Residue replacements in a minibinder against a CheW-like domain-containing protein

The target is a CheW-like domain-containing protein from Gammaproteobacteria.

Target sequence: MNPFALLVDIDRRSRAKALGIPQQVEVRRTWSGIGFRLGDVHLLSAMGEVREILEYPSLTRVPGAQEWVRGIANVRGNLLTIVDMNGFFFGKPTTIRNRTRVLELRHGGLAAGLVVDEVFGMRHFFDEDKTNDKPLTEEALMALMNGGYRQGDRIWGELNMYKLAEDPRFLHVAAQH

Starting binder sequence: SFLTELAFSEVEKLRVRFGAETVDRFRDEFLERKGYDSLEDVPTEELLDFVMEAFDKGVEERQ

Predicted complex (target, then binder):
């Protein structure tokens, strides 16, 4: 931790404790997200941005839809447009396997399911591991990241699900159903 | 739900990392504050909030 980060950290902890007991306590703020993979890219979604994680569902095909729209699924009585995220970003369909998962995204009336290659579960990071660096990948995917988090030699890209949900290209496809 | 199962799996990981007694205390404090009898009664969103709070508390107490 550099000297300026330490001074800021001490000040935050002192303010947080001033109402109770004066003490010097180091408070390391953390961030948590759902880890998942698209191709060889490791990504994170902030907790709360994904409504649910599903197994790959049975689908009804949508005639005339873009090739990366897999179809419509009925999830607990609600319709969900299933979008193949490898198709959307990389132009290549996801190979469906036992570990394939669907991230349920609900935002501003949009209900979409994002097909991803696998889900790693919850990942925890310290705020000091936050970086503006992004994993190298397609520009369109990088543009939707809020930087990333370092873990060892890897940078996990933080995919902003709200930016994705508001992206005109994504909305054009996901919202039509 | 997968998120519910994930949350319970994360609670078990926390118990290993920070100690069962420590995390069980965090759980009991959370349940009392929220008015639930057990984590199984907690809606998924709040259960995930517990996991995040417990991680923060565990890190803080280790320092």
């Amino acid at each position: 931790m550099n000297p300026f980060a330490l001074l800021v950290d001490i000040d935050r902890r002192s303010r947080a404790k001033a109402l109770g007991i004066p003490q010097q306590v180091e408070v390391r703020r953390t961030w948590s997200g759902i880890g998942f993979r698209l191709g060889d890219v490791h990504l994170l979604s902030a907790m709360g941005e994904v409504r649910e994680i599903l197994e790959y569902p049975s689908l009804t095909r949508v005639p005339g839809a873009q090739e990366w729209v897999r179809g419509i699924a009925n999830v607990r009585g609600n319709l969900l447009t299933i979008v193949d995220m490898n198709g959307f970003f990389f132009g290549k369909p996801t190979t469906i396997r036992n570990r394939t998962r669907v991230l349920e995204l609900r935002h501003g009336g949009l209900a979409a399911g994002l097909v991803v290659d696998e889900v790693f579960g919850m990942r925890h990071f310290f705020d000091e591991d936050k970086t503006n660096d992004k994993p190298l990948t397609e520009e369109a995917l990088m543009a939707l990241m809020n930087g990333g988090y370092r873990q060892g030699d890897r940078i996990w890209g933080e995919l902003n699900m709200y930016k994705l949900a508001e992206d005109p290209r994504f909305l054009h496809v996901a919202a039509q159903h | 739900s997968f998120l519910t199962e994930l949350a319970f799996s994360e609670v078990e990981k926390l118990r290993v990392r920070f100690g069962a007694e420590t995390v069980d205390r965090f759980r009991d404090e959370f349940l009392e504050r929220k008015g639930y009898d057990s984590l199984e009664d907690v809606p998924t969103e709040e259960l995930l909030d517990f996991v995040m709070e417990a991680f923060d508390k565990g890190v803080e107490e280790r320092q």

All structures described here, and every gain, loss or neutral effect, are computed rather than measured.

The first trial makes the binder replacements E10D/D56F, and predicted affinity is far lower. In the starting design, E10 on helix 1 rests against target M122 and hydrogen-bonds to H124, while D56 on helix 3 hydrogen-bonds to target T30. The variant cannot be placed reliably. Aspartate may fall short of H124, or phenylalanine may be too bulky beside T30.

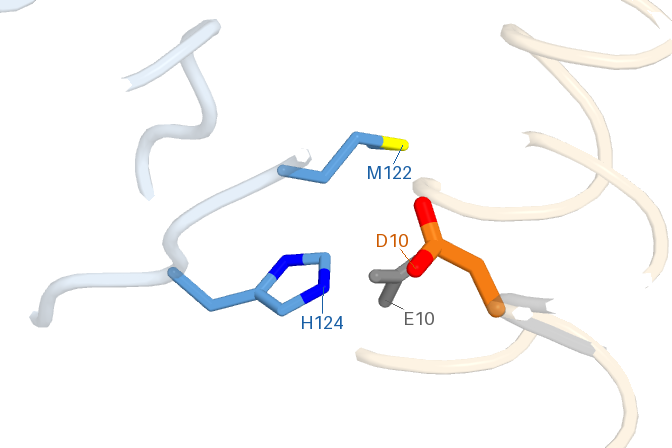
E10D near target M122 and H124, overlaid on the earlier pose, with the old side chain gray, the new one orange and target residues blue. Throughout, dashed lines are the polar contacts of just the one model drawn; the discussion ignores those that don't recur across predictions.

With S1N/E10D, the binder is much less likely to bind, by the model. S1, in the N-terminal loop, originally hydrogen-bonds to target E52, but the variant has no dependable position. The recurrence of E10D suggests that glutamate's reach matters, although S1N could also contribute.

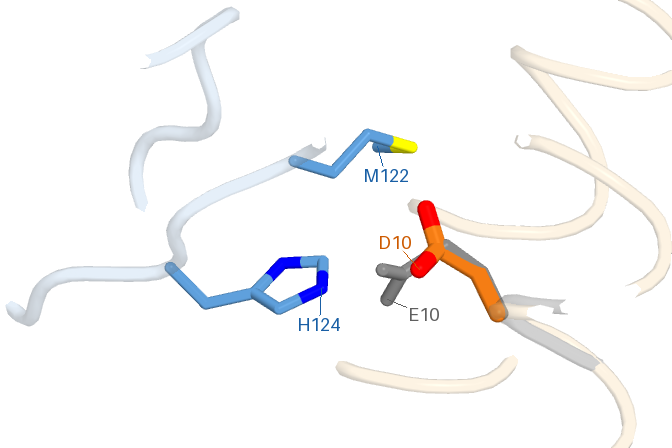
E10D beside target M122 and H124, superimposed on the earlier pose.

V59K alone greatly reduces predicted binding. Binder V59, late in helix 3, lies against target F126, and with lysine the pose becomes uncertain. A long, charged side chain is probably a poor partner for this aromatic ring, especially with target R28 nearby.

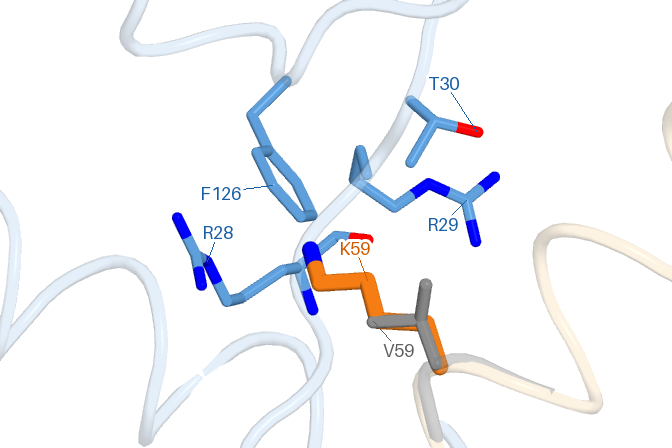
V59K overlaid on the earlier pose, with target R28, R29, T30 and F126.

F55Y leaves predicted binding essentially unchanged. Both rings sit on helix 3 against target T30 and H124, so the added hydroxyl appears to be accommodated without benefit. The starting sequence remains the best design so far.

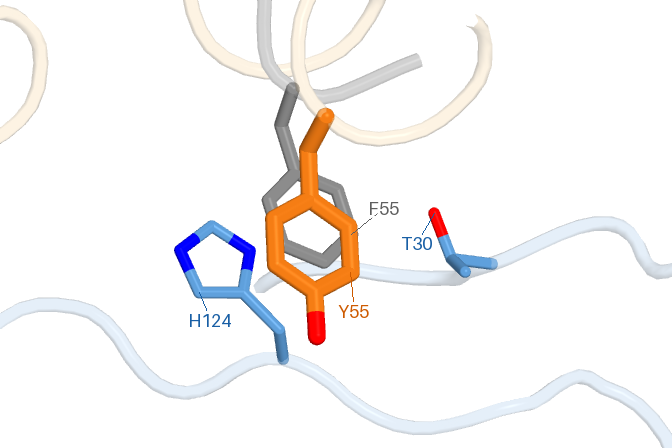
F55Y with target T30 and H124.

For E10A/M52D, the modelled interface deteriorates severely. Alanine cannot make the side-chain hydrogen bond of binder E10 to target H124, and aspartate puts a charge where M52, on helix 3, covers target S32 and M47. Either change could explain why no convincing complex emerges.

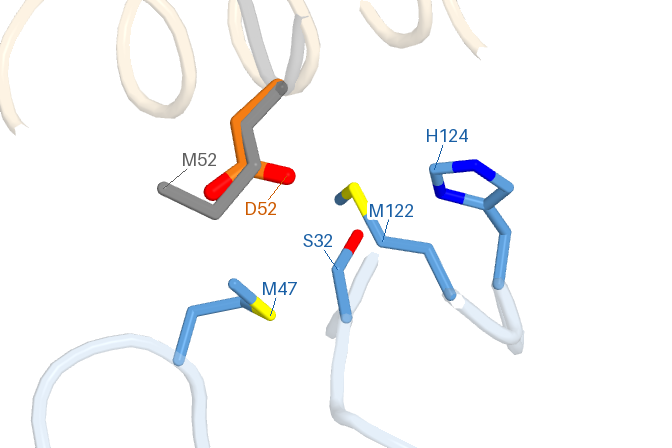
M52D set onto the earlier pose, with target S32, M47, M122 and H124.

The pair L3V/L48V scores far below the best design so far. Binder L3 contacts target E52 and I53 and makes a backbone hydrogen bond to E52, while L48, on helix 3, meets target M47. Valine is shorter and may leave gaps at either site, though the variant's placement is too uncertain to show this.

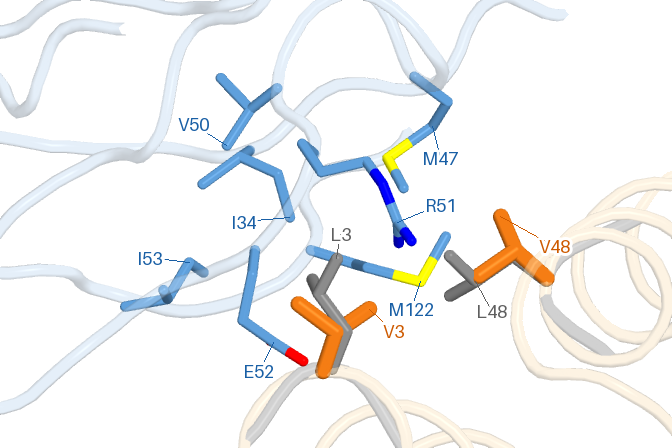
L3V/L48V overlaid on the earlier pose, with target I34, M47, V50, R51, E52, I53 and M122.

L6M gives higher predicted affinity. On helix 1, methionine touches the same target residues as leucine, G121 and M122. The contacts alone do not explain the gain, but a flexible, unbranched chain may settle more closely over a strand surface left open by glycine. L6M is carried forward.

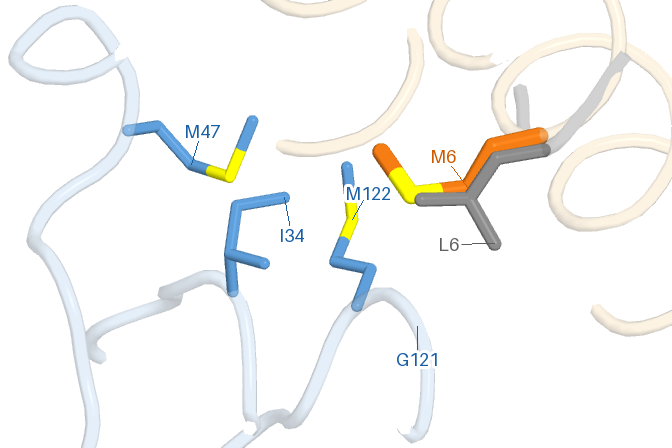
L6M with target I34, M47, G121 and M122.

Predicted binding is sharply reduced when L48V/D56V is added. Binder L48 now touches both M47 and M122 of the target, and D56 still hydrogen-bonds to T30. The variant lacks a trustworthy pose. This second setback involving L48V hints that valine is too small here, but the companion replacement again prevents a firm assignment.

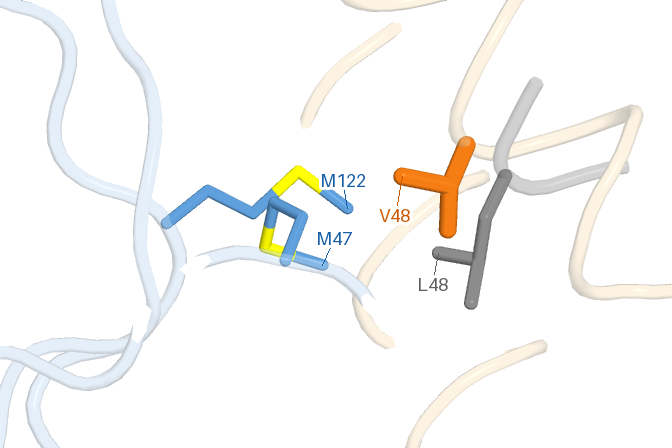
L48V with target M47 and M122.

F2R/L48F makes the design far less likely to bind, by the model, which finds no clear arrangement for the complex. Binder F2, on helix 1, had lain against target I53 and V119, a nonpolar patch that probably disfavors arginine. At position 48, a rigid ring may fit poorly against target M47 and M122.

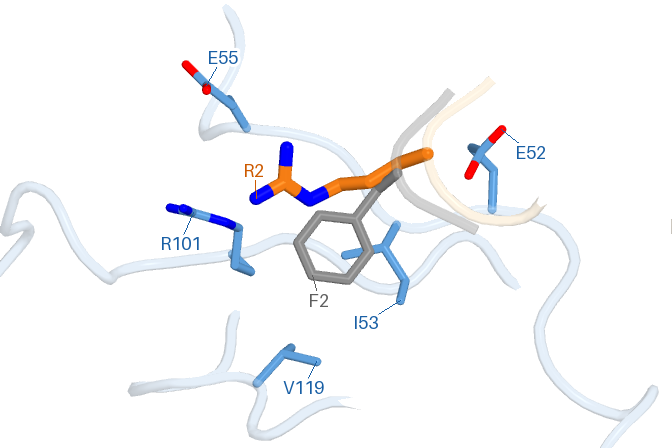
F2R with target E52, I53, E55, R101 and V119.

With E10L/D56S, predicted affinity is again far lower and the pose unresolved. Leucine could in principle cover target M122, but it cannot hydrogen-bond to H124, and serine may alter the contact of binder position 56 with T30. Aspartate, alanine and leucine at position 10 have all accompanied large losses, which suggests that both length and polarity matter, though none is tested alone.

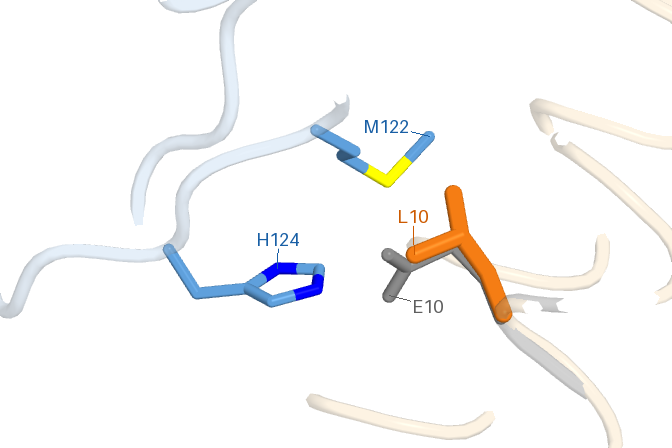
E10L superimposed on the earlier pose, with target M122 and H124.

The modelled interface improves with E60A/R62Q, near the end of helix 3. Binder E60 touches target Q24, whereas A60 touches V27, a nonpolar residue that plausibly suits a methyl group. Neither arginine nor glutamine at position 62 makes a persistent contact. The contributions cannot be separated, and both replacements join L6M in the best design so far.

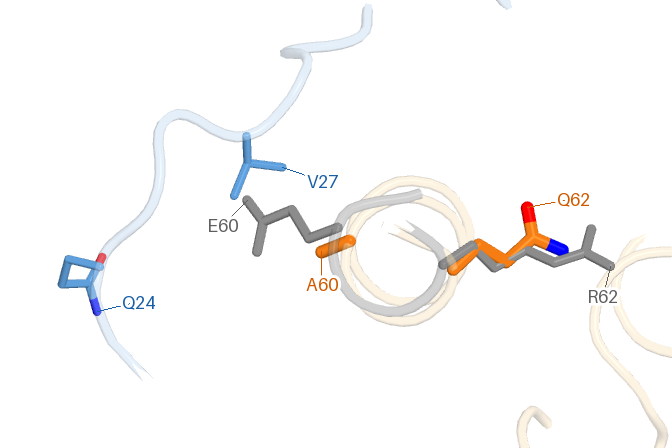
E60A/R62Q with target Q24 and V27.

T4R/L48I improves predicted binding. Binder position 4 has no lasting contact before or after, and isoleucine meets target M47 as leucine does, keeping the same size and nonpolar character. Elsewhere, binder F2 gains contact with target R101, and E10 now lies against H124 besides hydrogen-bonding to it. A small adjustment in how the binder sits may be responsible, and both replacements are kept.

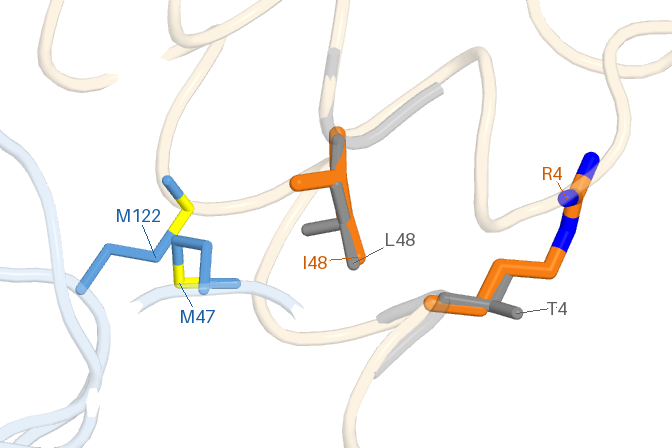
T4R/L48I with target M47 and M122.

D56A/V59A scores above the best design so far. Binder A56 gives up the hydrogen bond to target T30 and only grazes that residue, while A59 retains contact with F126, which binder F55 now also reaches. Smaller side chains may let helix 3 approach more closely. The T30 hydrogen bond thus seems dispensable, and its loss alone is unlikely to explain the earlier results with D56F, D56V and D56S. Both alanines are carried forward.

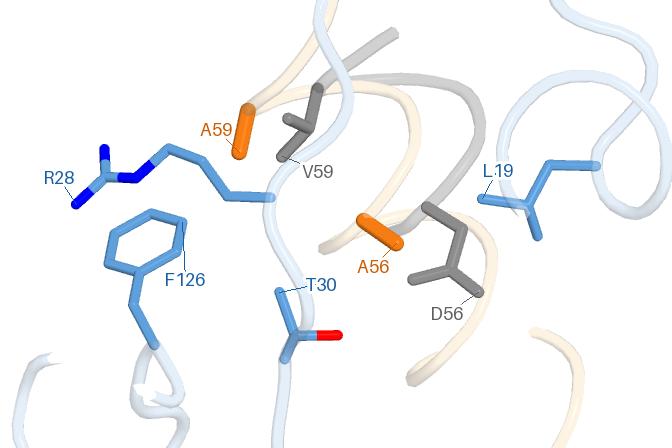
D56A/V59A with target L19, R28, T30 and F126.

After the single replacement V51M, predicted affinity is far lower. Binder V51, on helix 3, touches target M122, and methionine extends to H124 as well. The added contact evidently does not help, perhaps because the longer chain crowds a site already served by binder E10 and F55. Valine is retained.

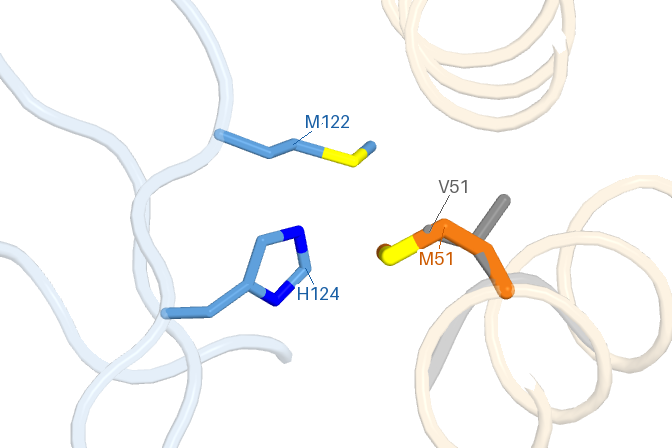
V51M with target M122 and H124.

Predicted binding is about the same with K57R. Neither residue at this helix 3 position engages the target consistently, and the positive charge is preserved, so little effect is expected. The replacement is not kept.

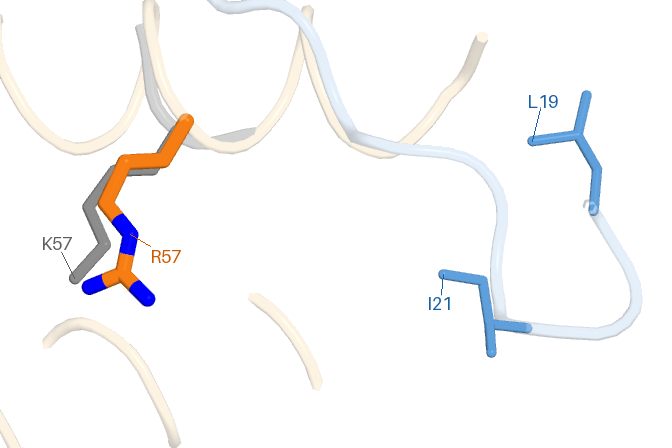
K57R with target L19 and I21.

F2L/M52F scores below the best design so far. Binder L2 keeps target I53 but exchanges R101 for L54, while F52 keeps target S32 and M47 and adds M122. The loss may reflect removal of an aromatic ring from beside the arginine, or crowding by the new ring at position 52. Neither replacement is adopted.

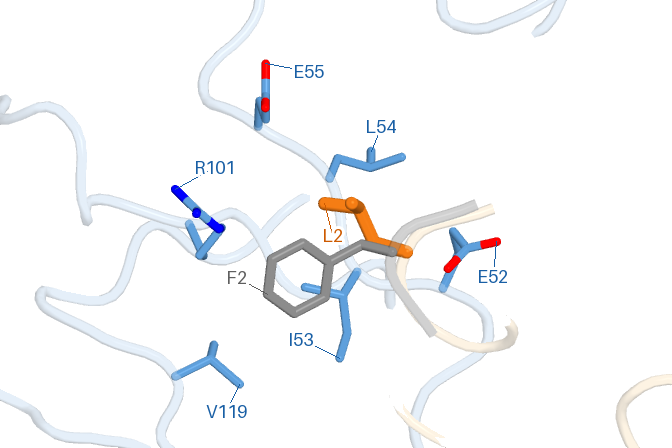
F2L with target E52, I53, L54, E55, R101 and V119.

The best design overall carries T4R/L6M/L48I/D56A/V59A/E60A/R62Q. It scores far above the starting design, and its interface is predicted with confidence.

Final binder sequence: SFLREMAFSEVEKLRVRFGAETVDRFRDEFLERKGYDSLEDVPTEELIDFVMEAFAKGAAEQQ

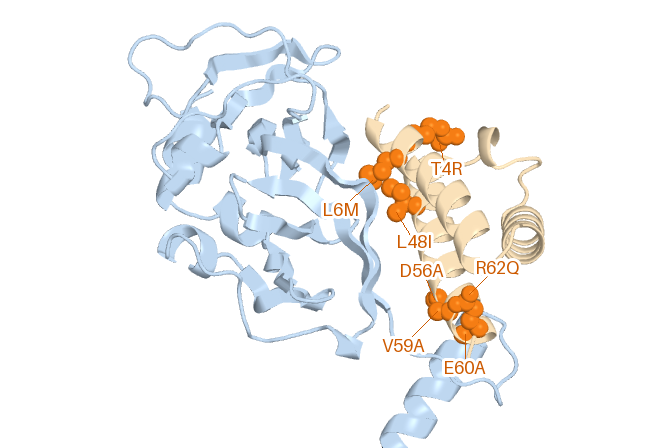
The final complex, with the target pale blue, the binder pale orange and side chains that differ from the start as orange spheres.

The predictions favor a binder that covers the target's strands with well-sized nonpolar side chains and a few hydrogen bonds. At the N-terminus, S1 and the backbone of L3 hydrogen-bond to target E52, while F2 and L3 cover I53 and the F2 ring also meets R101. Further along helix 1, methionine is preferred to leucine at position 6, over target G121 and M122. Position 10 appears to need the reach and hydrogen bonding of glutamate for target H124.

On helix 3, the predictions favor isoleucine or leucine at 48 and methionine at 52 against target M47, compact valine at 51 against M122, and an aromatic ring at 55 against T30, H124 and F126. Alanines suit positions 56, 59 and 60, at least in the combinations tried, and the terminal Q63 hydrogen-bonds to the backbone of target E26.

The clearest replacements to avoid, each tested alone, are lysine at 59 and methionine at 51. Paired replacements argue less directly against changing E10, shortening L3, removing the ring at 2, using valine or phenylalanine at 48, and using aspartate or phenylalanine at 52. Throughout, side-chain fit appears to matter more to predicted binding than simply reaching additional target residues.